# Reading a minibinder's interface with octanoyltransferase

The binder covers a patch of a gammaproteobacterial octanoyltransferase made up of an exposed β-strand, the N-terminal helix, part of the C-terminal helix and neighbouring loops and strands. The starting design, a 68-residue minibinder, pairs its first strand with that exposed strand and lays two helices alongside. All structures here are predicted, and the binding outcomes are computed from them rather than measured.

Target sequence: MRVFTDSRHAETPDQLWLVEHPPVFTQGQNGQPEHLLDPGDIPVISTDRGGQVTYHGPGQQVMYVLLDLRRRKLGVRALVTLLEQTVIELLAEYGITAEARTDAPGVYVEGAKVASLGLRVRRGCSYHGVSLNVAMDLAPFERINPCGYPNLPVTQLSLLGIAASRQEIAARISALFTKNLR

Starting binder: RIYAIVIEPGDDGTANLSAKRLDGPPDEEADRAMARQAAERLRRFFRLPPERADSFRLTPAALLALLQ

Predicted structure:
Amino acid sequence: MRVFTDSRHAETPDQLWLVEHPPVFTQGQNGQPEHLLDPGDIPVISTDRGGQVTYHGPGQQVMYVLLDLRRRKLGVRALVTLLEQTVIELLAEYGITAEARTDAPGVYVEGAKVASLGLRVRRGCSYHGVSLNVAMDLAPFERINPCGYPNLPVTQLSLLGIAASRQEIAARISALFTKNLR
Amino acid sequence: RIYAIVIEPGDDGTANLSAKRLDGPPDEEADRAMARQAAERLRRFFRLPPERADSFRLTPAALLALLQ
Repeated sequence: MRVFTDSRHAETPDQLWLVEHPPVFTQGQNGQPEHLLDPGDIPVISTDRGGQVTYHGPGQQVMYVLLDLRRRKLGVRALVTLLEQTVIELLAEYGITAEARTDAPGVYVEGAKVASLGLRVRRGCSYHGVSLNVAMDLAPFERINPCGYPNLPVTQLSLLGIAASRQEIAARISALFTKNLR
Repeated sequence: RIYAIVIEPGDDGTANLSAKRLDGPPDEEADRAMARQAAERLRRFFRLPPERADSFRLTPAALLALLQ
């Protein structure tokens, strides 16, 4: 993601990358080794995103958010709020009440984290983005303190009674985000 | 302009790229060109194996390289 952002130019269109990763733990720039409890056979990758350790795996919808923020006249804090509100709006379409937290970035349903955010901005362009737990194996989250928070509960859309496929969620989250951009 | 770049697993252990413009009318030719450009860009920057012309496929190594 960083290489894309460092090589873009004024005419490069803004992009949302909808991705599903194989099992992987990622360390952010502020990642503390103490929060990576037991990775086992799952690879650990260092990244330049904000935040601490997290997990990606099959059934998690990742959306990388590659915007020229100067061109959009959008601040990074406003982008974080926009992403949080997009996920909250998505869940509300399924009758699920969710909230963002100022102390722990992410989207929560009854105190359990359903989406993680981590961004970076270079030369006025954003990269990285949001991960939304759709229908995945949550057990690897027990091997870390997600975002540096011990015993933070995690959940996913399937546990919340949402039967939509990951592909349907990818289409809807990207459409909602684009609508809320303009 | 804003595009969705969608990466989905294929049947052969690779992943396929597609693109769709999100903020305008459909344009299949432009969408295919965007997907091709995105795949070429990843192959070049992350030193991935070359693909055949018109290939939009990514390896598992390329999927992990997106994190960086």

Each round mutates the incumbent, the best binder up to that point.

## Round 1

The mutations are I2G, E8H, L22S and F45L. Binder Ile2 and Leu22 both rest on target Leu16, Glu8 forms a salt bridge with target Arg166, and Phe45 lies against target Val3 and Ser7.

Introducing these mutations sharply lowers predicted affinity, and the starting design stays. The variant cannot be placed reliably on the target. Stripping nonpolar bulk and a charge pair together plausibly removes too much support.

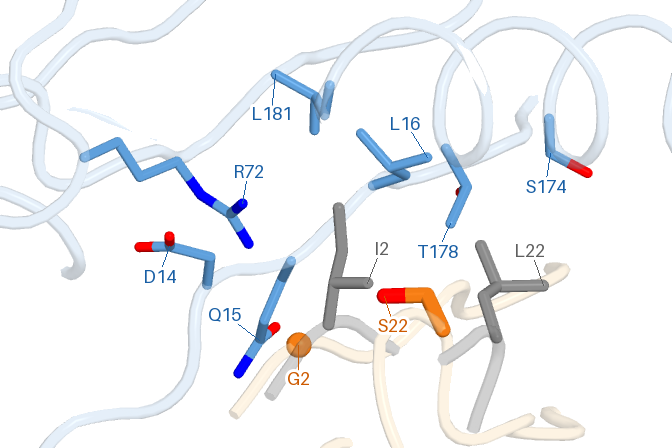
I2G and L22S near target Leu16, Ser174 and Thr178, with old side chains gray, new ones orange and target residues blue. Dashes in these pictures mark polar contacts in a single prediction; the text counts only contacts that most of the models share.

## Round 2

Next come R1E, I2L, R41F and L64I. Binder Arg1 and Ile2 meet target Asp14, Arg41 touches target Phe4 and hydrogen-bonds to Ser7, and Leu64 covers target Pro22, Val24 and Ile45.

With these mutations, the binder is predicted to bind more avidly, and it becomes the incumbent. Glu1 adds a backbone hydrogen bond to target Arg72, Leu2 extends to target Gln15 and Thr178, and Ile64 keeps the old partners. Phe41 settles among target Val3, Phe4 and Trp17, a nonpolar cluster that probably suits a ring better than a charge, though no mutation is tested alone.

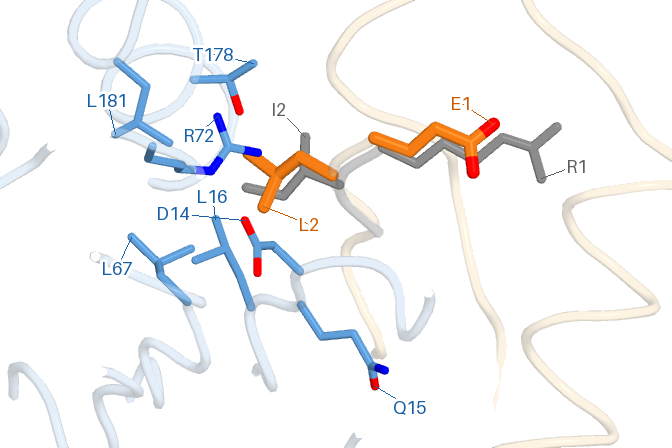
I2L and R1E beside target Asp14, Gln15, Leu16, Arg72 and Thr178.

## Round 3

This round tries E1K, L2V, F41P and L67I. The first three alter positions just installed, while binder Leu67 touches target His21, Thr26, Ile45, His56 and Tyr64.

In silico, affinity declines relative to the incumbent, which stays. Lys1 lacks the bond to target Arg72, Val2 loses target Asp14 and Gln15, and Ile67 loses target His56 and Tyr64. Pro41 makes no lasting contact and, lacking an amide hydrogen, may also distort its helix.

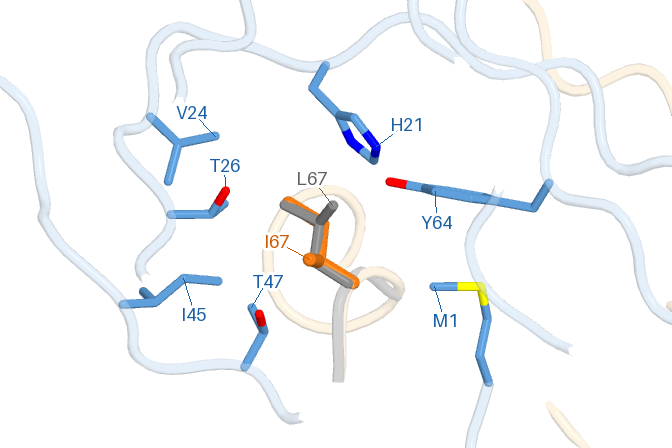
L67I among target His21, Thr26, Ile45 and Tyr64.

## Round 4

The variant carries E1D, E8W and M34Q. Binder Glu1 bonds to target Asp14 and Arg72, Glu8 pairs with target Arg166 near the like-charged Glu20, and Met34 leans on target Gln15.

Under this variant, the modelled interaction is disfavoured, so the mutations are dropped. Asp1 loses target Arg72, Gln34 only grazes the surface, and Trp8 finds no stable partner. Giving up the salt bridge for an idle ring is a plausible cost.

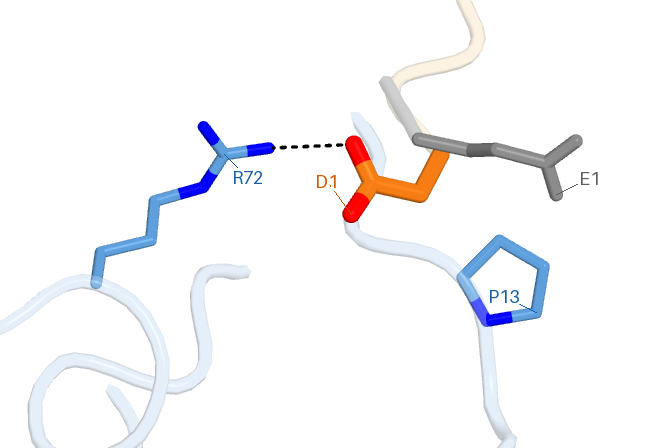
E1D with target Pro13 and Arg72.

## Round 5

Here the mutations are E1Q, F41A, P60E and L63P. Binder Glu1 reaches target Arg72, Phe41 fills the cluster around target Trp17, and Pro60 and Leu63 sit on target Pro22.

Predicted affinity sinks far below the incumbent's, and nothing is kept. Gln1 loses target Arg72, Ala41 falls short of the cluster, and Glu60 merely brushes target Pro22. Pro63 preserves the old contacts but may strain its helix. As in round 3, removing the ring at 41 accompanies a decline.

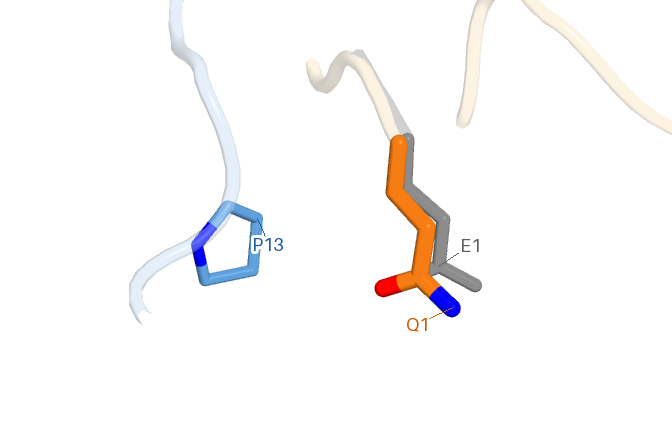
E1Q next to target Pro13.

## Round 6

This set is G10R, S55A, L66I and L67I. Binder Gly10 and Ser55 have no regular target partners, Leu66 bonds through its backbone to target Met1, and Leu67 reaches as far as target His56 and Tyr64.

Once these mutations are made, the binder is expected to grip more tightly, and it takes over as incumbent. Ile66 adds packing against target Val19 and His21, which may help, while Arg10 and Ala55 stay off the interface. Ile67 again gives up target His56 and Tyr64, and Glu1 loses target Arg72, so those contacts appear dispensable.

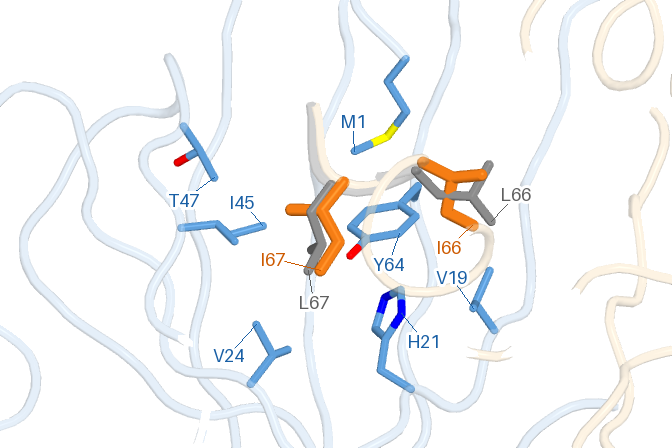
L67I and L66I near target Met1, Val19, His21 and Ile45.

## Round 7

The mutations are E1R, I5G, L22F and I67Q. Binder Glu1 and Ile5 belong to the strand pairing, with Ile5 also covering target Gln15 and Trp17. Leu22 touches target Leu16 and Thr178, and Ile67 touches target His21, Thr26 and Ile45.

Introducing this set greatly lowers computed affinity, and the incumbent stands. No trustworthy bound arrangement emerges. Glycine may loosen the pairing strand, and glutamine may suit the site at 67 poorly.

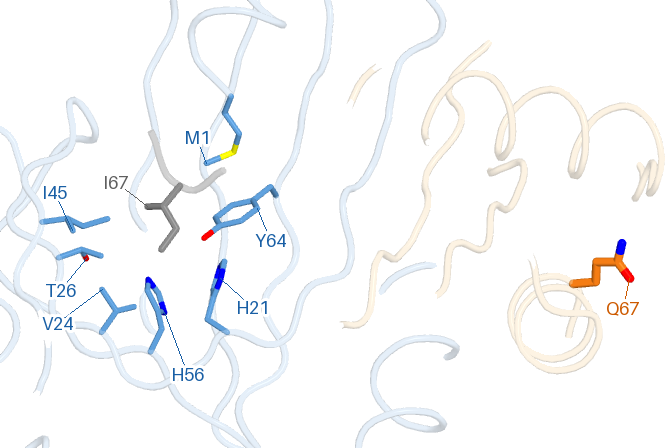
I67Q, overlaid on the incumbent's pose, near target His21, Thr26 and Ile45.

## Round 8

Now come Y3F, F45L, I64V and I67Y. Binder Tyr3 lies on target Pro13, Phe45 on target Val3, Ile64 across target Pro22, Val24 and Ile45, and Ile67 against target His21, Thr26 and Ile45.

With these mutations, the binder is predicted to bind less avidly, so they are discarded. Phe3 and Leu45 keep their partners, but Val64 retains only target Ile45. Tyr67 hydrogen-bonds to target His56 and Tyr64 while leaving His21 and Ile45, and binder Gln68 loses target Ile45 and Ser46. The new polar contacts apparently fail to repay the disturbed packing.

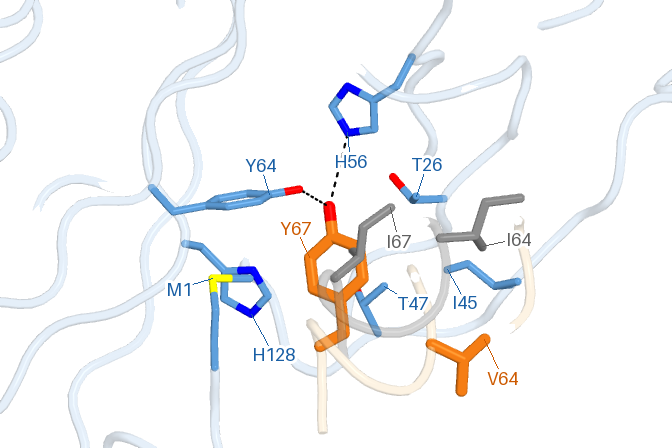
I67Y and I64V with target Thr26, Ile45, His56 and Tyr64.

## Round 9

This round combines E1R, P60L and Q68W. Binder Glu1 bonds to target Asp14, Pro60 skims target Pro22, and Gln68 touches target Ile45 and hydrogen-bonds to the backbone of Met1, Arg2 and Ser46.

In silico, affinity falls below that of the incumbent, which remains. Arg1 and Leu60 behave like their predecessors, Trp68 adds a backbone bond to target Val3, and binder Ile67 slips off target Ile45. These shifts do not clearly explain the decline.

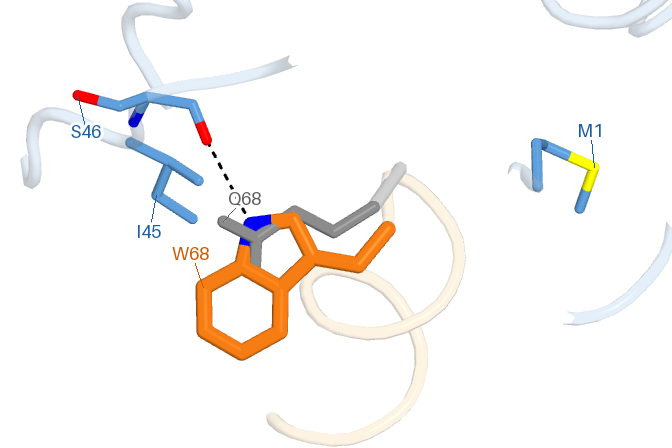
Q68W beside target Met1, Ile45 and Ser46.

## Round 10

The mutations are Y3Q, I7W, I66L and I67T. Binder Tyr3 and Ile7 flank the strand pairing, on target Pro13 and Val19 respectively. Ile66 contacts target Met1, Val19 and His21, and Ile67 target His21, Thr26 and Ile45.

Under this variant, the predicted interaction is strongly disfavoured, and the incumbent holds. Gln3 and Trp7 preserve the pairing, but Leu66 trades its contacts for target Trp17, and Thr67 makes only glancing ones. A small polar residue probably underfills this site.

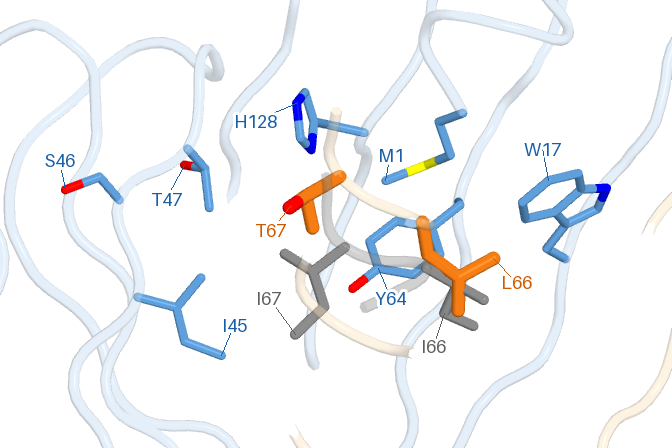
I67T and I66L near target Met1, Trp17, Ile45 and Thr47.

## Round 11

Next are E1V, F41L and Q68N. Binder Glu1 bonds to target Asp14, Phe41 touches target Val3 and Phe4, and Gln68 rests on target Ile45.

Modelled affinity drops below the incumbent's, so the set is left behind. Val1 gains target Pro13, Leu41 keeps only target Phe4, and Asn68 exchanges target Ile45 for Thr47. Leucine seems to cover the cluster less fully than phenylalanine, although the other mutations may contribute.

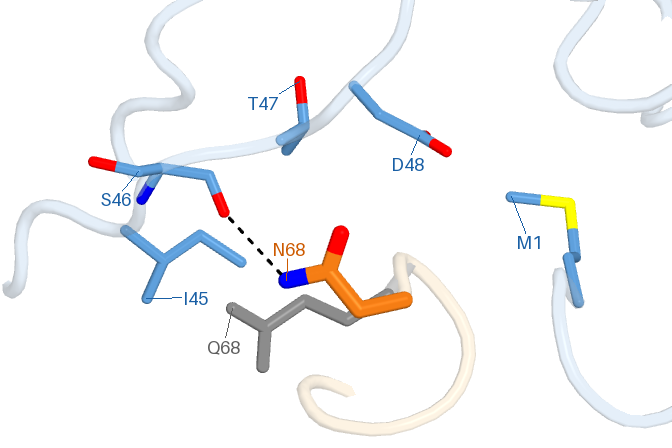
Q68N with target Met1, Ile45, Ser46 and Thr47.

## Round 12

This variant has V6Y, P9R, R47G and A62Q. Binder Val6 grazes target Leu18, Pro9 touches target Glu20, and Arg47 and Ala62 make no consistent contact.

Once these are made, the binder is expected to hold the target more tightly, and it becomes the incumbent. Tyr6 rests properly on target Leu18, and Arg9 lies against target Glu20, while Gly47 and Gln62 remain uninvolved. Fuller packing and a positive charge beside an acid could both help, though no salt bridge appears at 9.

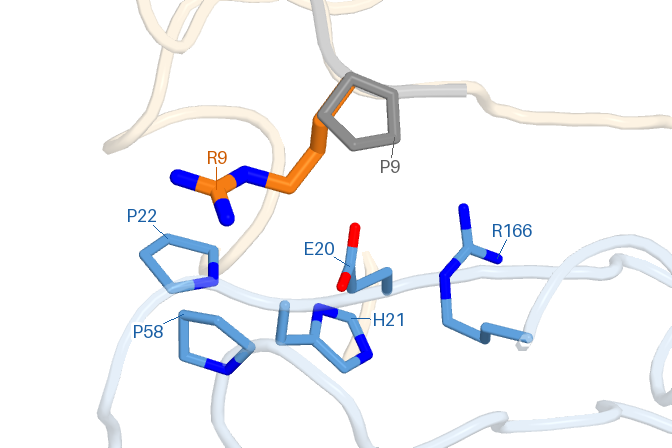
P9R near target Glu20, His21 and Arg166.

## Round 13

The mutations are I7D, R9M, M34L and I67L. Binder Ile7 bonds to target Leu18 and covers Val19, Arg9 meets target Glu20, Met34 meets target Gln15, and Ile67 sits by target His21, Thr26 and Ile45.

Introducing them lowers predicted affinity severely, and none is retained. Asp7 loses the backbone bond, Met9 and Leu34 largely disengage, and binder Glu8 loses its salt bridge. Leu67 regains target His56 and Tyr64 but leaves Thr26. An acid facing nonpolar target Val19, close to Glu20, likely unsettles the strand.

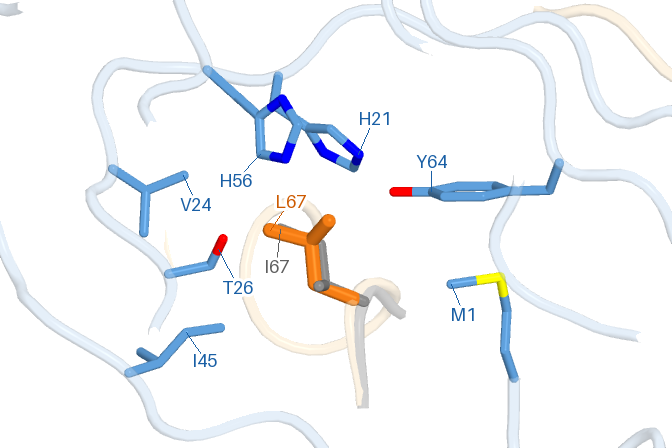
I67L among target His21, Ile45, His56 and Tyr64.

## Round 14

This round tests L2W, Y3I, A4R and R9H. Binder Leu2 touches target Asp14, Gln15, Leu16 and Thr178, Tyr3 touches target Pro13, Ala4 brushes target Leu16 and Leu18, and Arg9 touches target Glu20.

With this set, the binder is predicted to bind far less avidly, and the incumbent stays. Trp2 reaches target Leu67, Arg72 and Leu181, Arg4 hydrogen-bonds to target Ser174, and Ile3 and His9 keep their partners. The gains do not explain the result, but binder Leu22 loses target Leu16 and Ile5 and Met34 lose target Gln15, which suggests crowding.

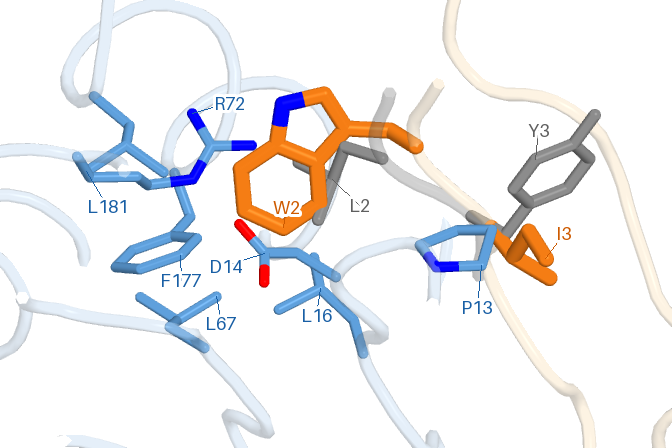
L2W and Y3I with target Pro13, Leu16, Arg72 and Leu181.

## Round 15

The mutations are L42F, E51S and D54T. Binder Leu42 only just reaches target Trp17, while Glu51 and Asp54 sit in a loop without lasting target contacts.

In silico, affinity improves over the incumbent, and all three are kept. Phe42 packs against target Trp17, whereas Ser51 and Thr54 stay clear. Binder Tyr6 gains target Ala170 and Leu22 gains target Ser174, while Arg9 loses target Glu20 and Ile66 loses target Val19 and His21. Aromatic packing is the likeliest benefit, though removing two negative charges may matter too.

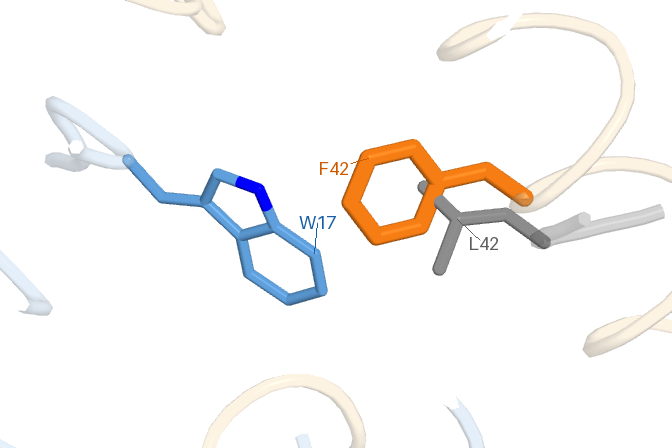
L42F beside target Trp17.

## What this target wants from a binder

The best design combines rounds 2, 6, 12 and 15. It has a confidently modelled interface and far higher predicted affinity than the start.

Final binder: ELYAIYIERRDDGTANLSAKRLDGPPDEEADRAMARQAAEFFRRFFGLPPSRATAFRLTPAQLIAIIQ

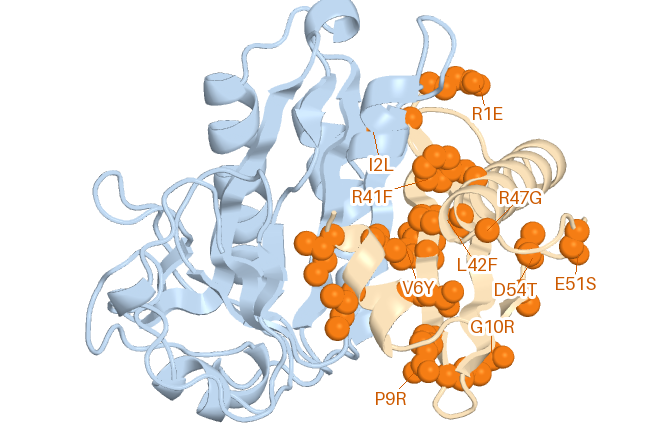
The final complex, with the target pale blue, the binder pale orange and side chains that differ from the start as orange spheres.

Because mutations came in groups, single-position preferences are inferences. The predictions favour an intact binder strand, from residues 1 to 7, pairing with target Asp14, Leu16 and Leu18. Binder Leu2, Ile5, Ile7 and Leu22 supply medium-sized nonpolar packing around it, Tyr3 and Tyr6 cover target Pro13 and Leu18, and Glu8 pairs with target Arg166.

They also favour phenylalanines at binder 41, 42 and 45 over target Val3, Phe4 and Trp17. Isoleucines suit 64, 66 and 67, with 64 and 67 meeting target Ile45 and Gln68 securing the end of the chain through hydrogen bonds.

The predictions argue against glycine at 2 or 5, an acid at 7, a smaller residue at 41 and a polar one at 67. Tryptophan at 2 or 68 and tyrosine at 67 add contacts, yet appear only in variants predicted to bind more weakly, so fit seems to matter more than reach.